# Changing a minibinder against sarcosine oxidase subunit gamma

The target is sarcosine oxidase subunit gamma from an Alphaproteobacteria bacterium.

Target sequence: MTAKGRGSMAELREIDDLSLTILRGGGPEFHAAVSGVLGSGLPETPNTTEMGRALWLGPDEWLVVSDADPAGALEEALEGQHCAIVDVSEARAVLELSGSGVMEVLASGCRLDLDTLRPGSCAQTALARAHVLLEPREDGVWRLYVGRSYAAYARTWLEDAIALQATPSSP

Starting binder sequence: DEEFSEEDADRDVVFSAPASEKNRRIAEEIFEEYADDYDVVLRKIKTPGGTYYRVLIRDKDEDDQ

Predicted complex (target, then binder):
């Protein structure tokens, strides 16, 4: 089965069935309440994640990624606090790139020093004409969070970039 | 002391990355690209773990700027 060349090709898949929640807030009471619900703290170091379950978006903003919808528990724990909890599960698409060649695919569409990112990091930038949140994960996997209205564009662009890589001008 | 900034509450993030010489130049380029059409800021964020760059935009309702 070598006729198909597995070489340096990246692969793309869409991840369904994740709950995605935007949290905005701050202060010790906020962080303690969120930790009680999520079982782990929110990352406070810029451009970092907590095991890929919470991604830092700004000094007072995080994306929470989970299998189960945490919104009800968060709303109860944060009642009365100055905060925002927004379910964005249907407003975002989650794409994953894997395999050899992922870095070249990303570099062809992002102006970003990708070498500054490692598992536990995240960054926000444009991929071609779509704004994305980029998250390197373990084993060379990169996750991309993109607005749902740009998901088809981003997927097509990534598929084309992968195909172009598989037929480079080199040998 | 408070990292939560009301001044940036109405801005969208278009670039957020750990500092490097390359990311500094990229952030400056992105700033210049948005500056014609948006009110844009480039923030250099310092933390105990290092420096990060952010570029944020909002509408320029004051077209004479």
């Amino acid at each position: 089965m070598t006729a198909k060349g597995r070489g340096s090709m990246a692969e793309l898949r869409e991840i369904d069935d994740l709950s995605l929640t935007i949290l905005r807030g701050g202060g010790p009471e906020f962080h303690a309440a969120v930790s009680g619900v999520l079982g782990s703290g929110l990352p406070e170091t810029p451009n970092t994640t907590e095991m890929g379950r919470a991604l830092w978006l700004g000094p007072d903003e995080w994306l929470v990624v989970s299998d189960a919808d945490p919104a009800g528990a968060l709303e109860e724990a944060l009642e009365g606090q100055h905060c925002a909890i927004v379910d964005v599960s249907e407003a975002r698409a989650v794409l994953e790139l894997s395999g050899s060649g992922v870095m070249e695919v990303l570099a062809s569409g992002c102006r970003l020093d990708l070498d500054t990112l490692r598992p536990g990091s995240c960054a926000q930038t444009a991929l071609a004409r779509a704004h994305v949140l980029l998250e390197p994960r373990e084993d060379g996997v990169w996750r991309l969070y993109v607005g749902r209205s740009y998901a088809a564009y981003a997927r097509t662009w990534l598929e084309d970039a992968i195909a172009l890589q598989a037929t480079p001008s080199s040998p | 002391d408070e990292e939560f900034s009301e001044e940036d509450a109405d801005r969208d993030v278009v670039f957020s990355a750990p500092a490097s010489e390359k990311n500094r130049r990229i952030a400056e380029e992105i700033f210049e690209e948005y500056a014609d059409d948006y009110d844009v800021v480039l923030r250099k964020i310092k933390t105990p773990g290092g420096t990060y760059y952010r570029v944020l935009i909002r509408d320029k309702d004051e077209d004479d700027q």

All structures here are computed, and every outcome comes from comparing predicted interfaces rather than from measurement.

## Pro18→Leu

Does Pro18→Leu reduce binding to the target?

Prediction: Yes, greatly. In the binder's first strand, Pro18 rests against target Asn47, Thr116 and Leu117. With leucine, the binder has no reliable placement. Proline's compact ring or its restraint on the backbone may be needed here. The starting design remains the parent.

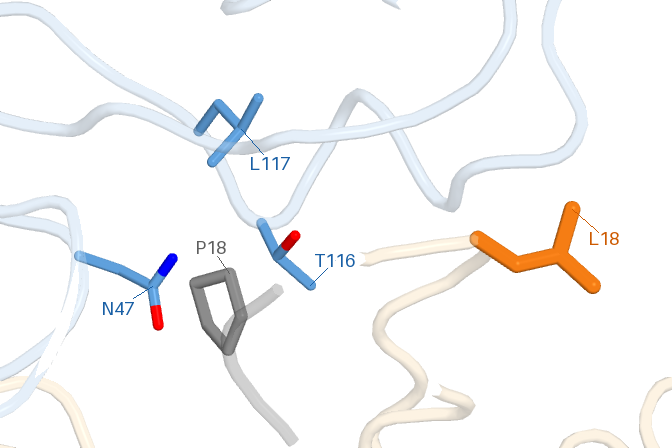
Pro18→Leu overlaid on the parent's pose near target Asn47, Thr116 and Leu117, with the old side chain gray, the new one orange and target residues blue. Throughout, dashed lines are the polar contacts of just the one model drawn; the text counts only contacts that most of the models share.

## Phe15→Leu

Does the Phe15→Leu mutant bind more tightly than the parent?

Prediction: No, binding is essentially unchanged. In the first strand, Phe15 touches target Leu112 and Thr125. Leucine keeps only Thr125, while binder Ala17 settles against Leu112, perhaps compensating. Target Asp113 loses its hydrogen bond with binder Ser20 and its packing with binder Asn23. The parent keeps phenylalanine.

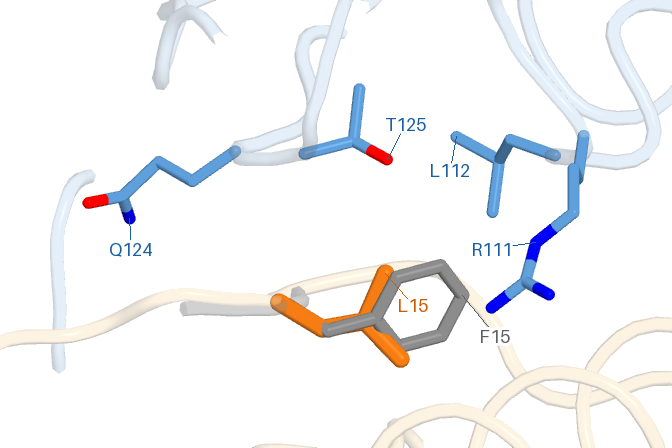
Phe15→Leu with target Arg111, Leu112, Gln124 and Thr125.

## Ser20→His

After Ser20→His, how well does this binder bind?

Prediction: Probably far less well than before. Ser20, in a binder loop, hydrogen-bonds to target Asp113. The histidine mutant finds no convincing binding position, suggesting that this loop has trouble accommodating a larger side chain. Serine stays.

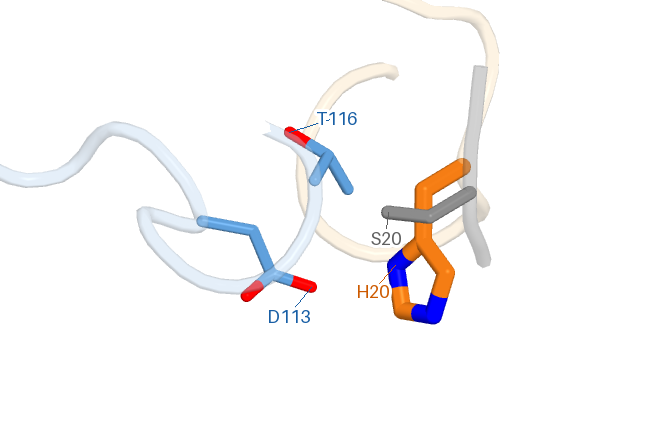
Ser20→His with target Asp113 and Thr116.

## Ala17→Gly

Does Ala17→Gly improve binding, or is it a liability?

Prediction: It is a major liability. Ala17, in the first strand, only grazes target Asn47, Leu112 and Ala123, yet the glycine mutant cannot be placed with confidence. Removing the methyl group may leave a gap or make the strand too flexible. The change is dropped.

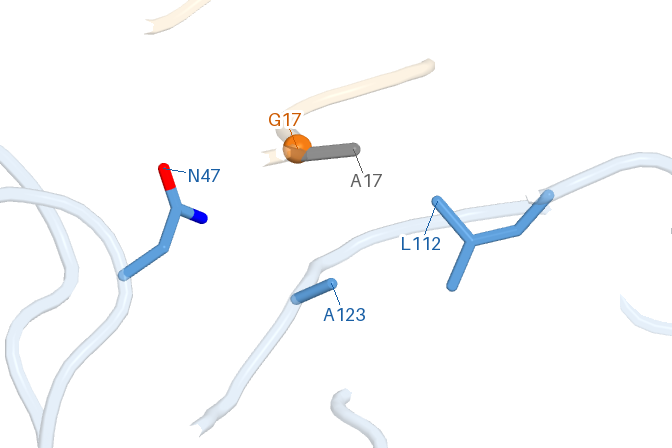
Ala17→Gly with target Asn47, Leu112 and Ala123.

## Ala17→Asp

Hypothetically, would Ala17→Asp make this binder worse at binding the target or better?

Prediction: Much worse. Alanine's light contact with target Asn47, Leu112 and Ala123 gives way to an uncertain binding arrangement. A larger, charged group probably fits poorly beside these mostly nonpolar neighbours. Alanine stays.

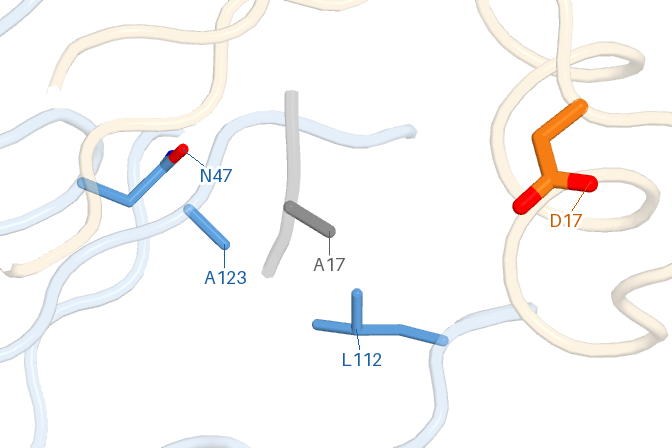
Ala17→Asp overlaid on the parent's pose near target Asn47, Leu112 and Ala123.

## Ala9→Leu

Does Ala9→Leu compromise recognition of the target?

Prediction: No, recognition is about the same. Ala9, in the binder's first helix, just brushes target Arg24, and leucine does likewise. The extra hydrophobic bulk apparently finds nothing to fill. The parent is unchanged.

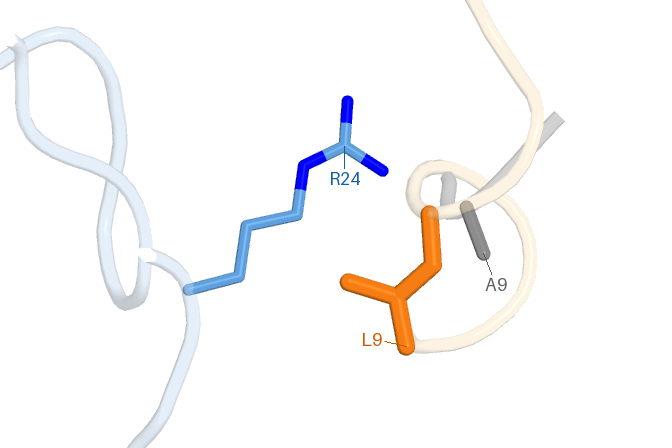
Ala9→Leu with target Arg24.

## Pro18→Trp

Does Pro18→Trp reduce binding to the target?

Prediction: Yes, sharply. Where proline nestles against target Asn47, Thr116 and Leu117, tryptophan leaves the binder without a dependable pose. As with leucine, added bulk or lost backbone restraint could be responsible. Proline stays.

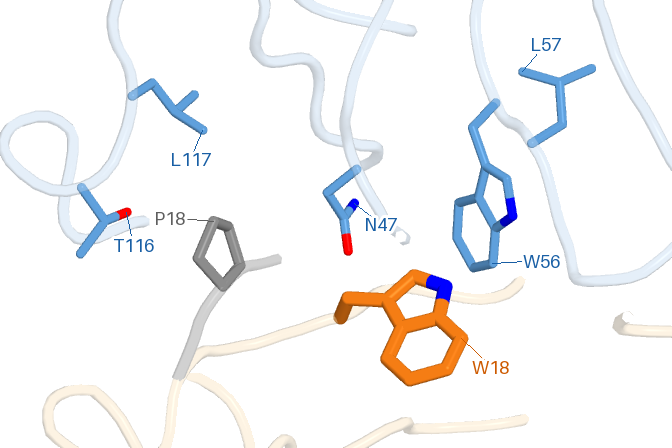
Pro18→Trp overlaid on the parent's pose near target Asn47, Trp56, Leu57, Thr116 and Leu117.

## Val13→Phe

Does the Val13→Phe mutant bind more tightly than the parent?

Prediction: No, binding is weaker. Val13, in the first strand, lies against target Gln124. Phenylalanine keeps that contact and reaches target Leu57. Binder Phe4 also meets target Arg24 and Gly25, and binder Ile30 meets target Arg111. These gains do not explain the decline, though valine's branched side chain may suit the strand better. The change is dropped.

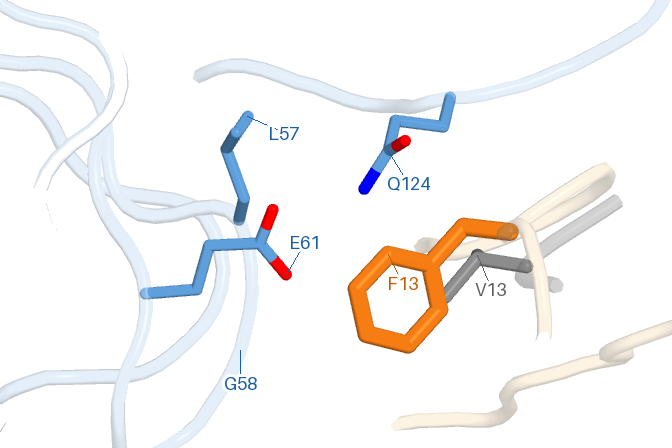
Val13→Phe with target Leu57, Gly58, Glu61 and Gln124.

## Ile26→Leu

After Ile26→Leu, how well does this binder bind?

Prediction: Probably better than before. In the binder's second helix, Ile26 touches target Arg111 and Leu112, whereas leucine touches only Arg111. The contacts do not account for the gain, but leucine generally favors helices more than isoleucine does and may steady this one. This mutant becomes the parent.

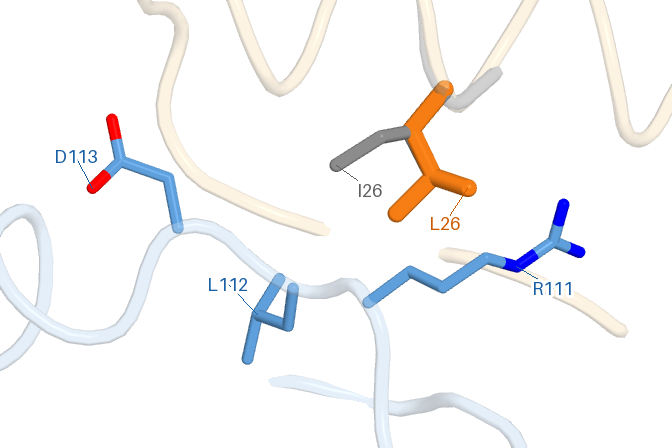
Ile26→Leu with target Arg111, Leu112 and Asp113.

## Lys44→Glu

Does Lys44→Glu improve binding, or is it a liability?

Prediction: It improves binding. Neither residue at this position in the binder's second strand makes a lasting contact with the target. The charge reversal may act indirectly, through the binder's fold or longer-range electrostatics. Glu44 joins Leu26 in the new parent.

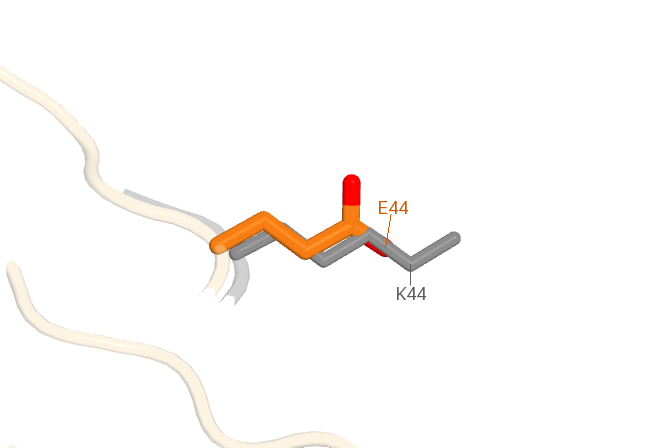
Lys44→Glu, with no target residue near enough to show.

## Ala17→Ser

Hypothetically, would Ala17→Ser make this binder worse at binding the target or better?

Prediction: Neither better nor worse. Serine skims target Asn47, Leu112 and Ala123 just as alanine does, although binder Arg54 loses its packing against target Trp56. Taken with glycine and aspartate, this suggests that the site needs a side chain, but a small, uncharged one. The parent keeps alanine.

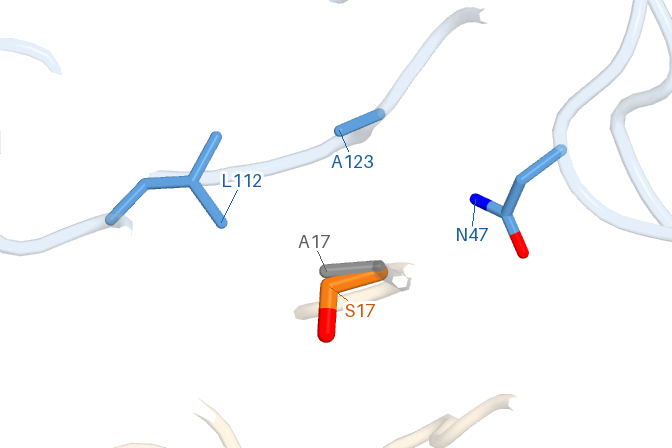
Ala17→Ser with target Asn47, Leu112 and Ala123.

## Arg54→Asn

Does Arg54→Asn compromise recognition of the target?

Prediction: Yes, recognition suffers. In the binder's third strand, Arg54 lies against target Trp56 and hydrogen-bonds to the backbone of target Leu57. Asparagine keeps only the Trp56 contact. Binder Leu56 gains target Pro59, but binder Ser16, Pro18 and Thr47 lose packing against target Gln124, Asn47 and Pro46, respectively. A short polar side chain may be a poor partner for the tryptophan ring. Arginine stays.

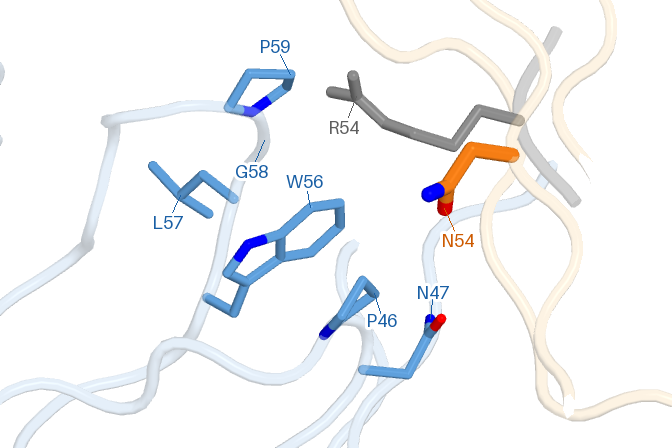
Arg54→Asn with target Pro46, Trp56, Leu57 and Pro59.

## Glu33→Ala

Does Glu33→Ala reduce binding to the target?

Prediction: Yes, by a large margin. Glu33, in the second helix, forms a salt bridge with target Arg111, while alanine makes no stable contact. Binder Tyr52 also trades target Asn47 for Trp56, and binder Arg54 loses its packing on that tryptophan. The charge pair probably anchors the helix. Glutamate stays.

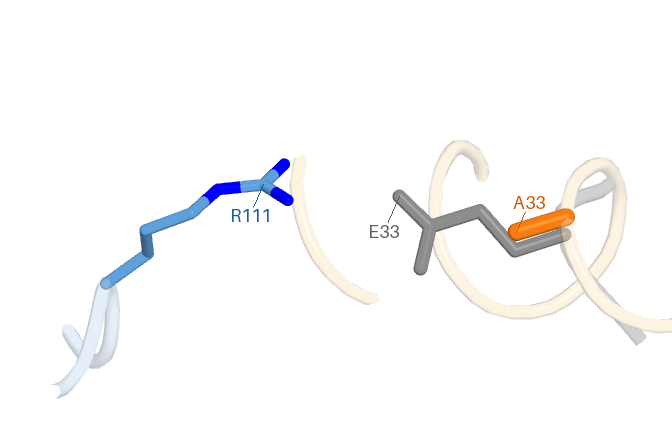
Glu33→Ala with target Arg111.

## Pro18→Val

Does the Pro18→Val mutant bind more tightly than the parent?

Prediction: No, binding is far weaker. Proline's fit against target Asn47, Thr116 and Leu117 again gives way to an unreliable pose. Valine is close to proline in size, so bulk alone seems unlikely to explain the losses here, and the ring's shape or rigidity probably matters. Proline stays.

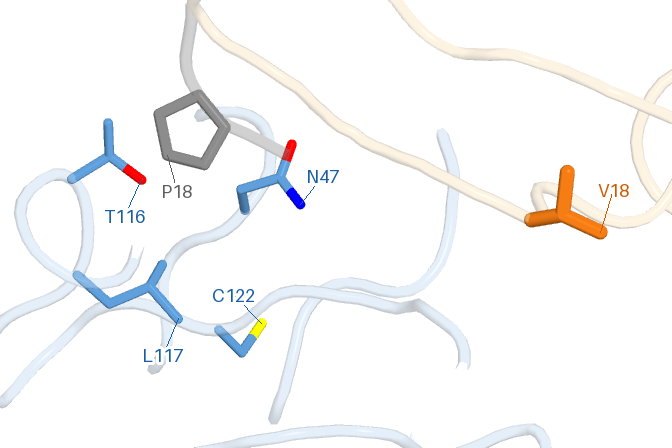
Pro18→Val overlaid on the parent's pose near target Asn47, Thr116, Leu117 and Cys122.

## Ser20→Asn

After Ser20→Asn, how well does this binder bind?

Prediction: Probably much less well than before. Asparagine preserves the loop's hydrogen bond to target Asp113 and adds contact with target Thr116. Binder Leu26 gains target Leu112, and binder Tyr52 moves from target Asn47 to Trp56, while binder Asn23 and Arg54 lose packing against target Asp113 and Trp56, respectively. Together with histidine, this suggests that serine's small size matters beyond its hydrogen bond. The change is dropped.

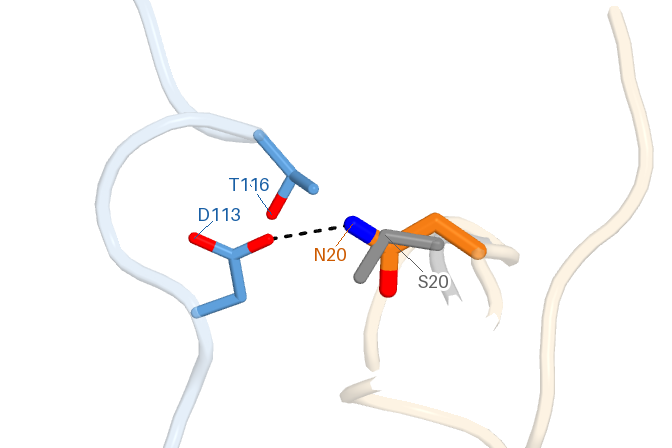
Ser20→Asn with target Asp113 and Thr116.

## Arg54→Ile

Does Arg54→Ile improve binding, or is it a liability?

Prediction: It improves binding. Like asparagine, isoleucine keeps contact with target Trp56 and gives up the hydrogen bond to target Leu57, but its nonpolar, strand-favoring side chain probably suits the site better. Binder Phe4 now meets target Pro46 and Trp56. Binder Ser16 exchanges packing on target Gln124 for another hydrogen bond to that residue's backbone, and binder Thr47 leaves Pro46. Ile54 is carried into the new parent.

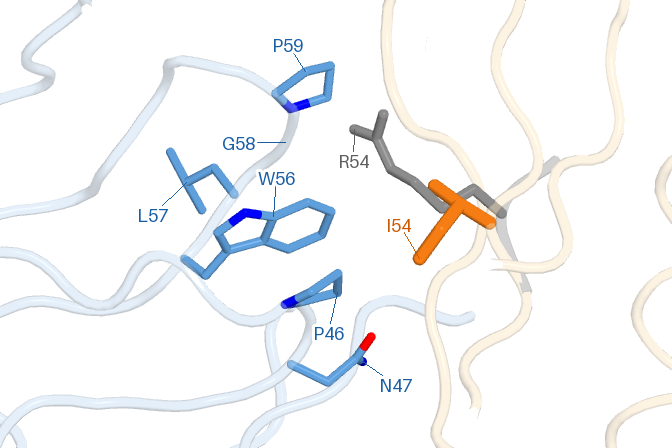
Arg54→Ile with target Pro46, Trp56, Leu57 and Pro59.

## Glu2→Asp

Hypothetically, would Glu2→Asp make this binder worse at binding the target or better?

Prediction: Neither. In the binder's N-terminal loop, neither acidic residue holds a contact with the target, so shortening the side chain plausibly matters little. The parent keeps glutamate.

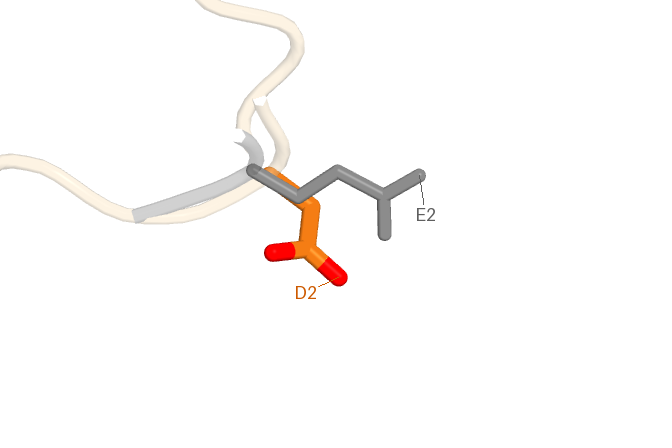
Glu2→Asp, with no target residue near enough to show.

## The final design

The best design combines Ile26→Leu, Lys44→Glu and Arg54→Ile. It is predicted to bind far better than the starting binder, and its interface is modelled with confidence.

Final binder sequence: DEEFSEEDADRDVVFSAPASEKNRRLAEEIFEEYADDYDVVLREIKTPGGTYYIVLIRDKDEDDQ

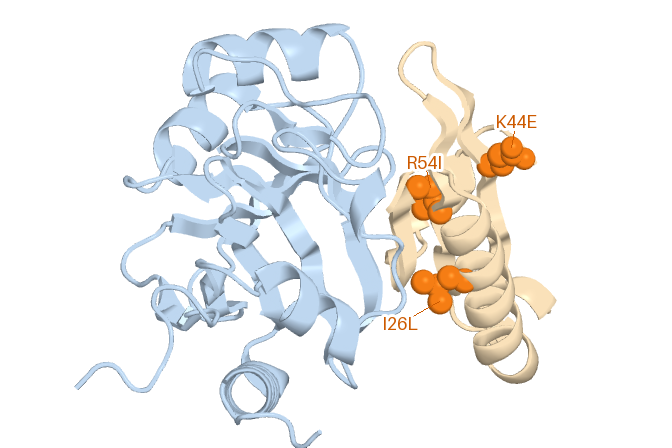
The whole final complex, with the target pale blue, the binder pale orange and side chains that differ from the start as orange spheres.

## What this target wants from a binder

The predictions favor a closely fitted first strand, where binder Ser16 hydrogen-bonds to target Asn47 and Gln124. Beside it, they favor small, uncharged alanine or serine at 17, proline at 18 against target Asn47, Thr116 and Leu117, and serine at 20 facing target Asp113. Binder position 15 accepts phenylalanine or leucine against target Thr125, while 13 does better with valine than phenylalanine.

Along the second helix, the predictions favor glutamate at 33 to pair with target Arg111, and leucine at 26 to rest against the same arginine. Binder Glu29 adds a salt bridge to Arg111, and binder Asn23 hydrogen-bonds to target Asp113 and Thr116, although neither position is varied here.

At target Trp56, nonpolar packing from binder Ile54 is favored, with binder Phe4, Tyr52 and Leu56 helping to cover the patch around target Pro46 and Pro59. Away from the contacts, glutamate is preferred to lysine at binder position 44.

The predictions argue against replacing binder Pro18, enlarging Ser20, putting glycine or aspartate at 17, removing the charge at 33 or placing asparagine at 54. Added contacts alone are a poor guide, since several mutants gain them and are still predicted to bind less well.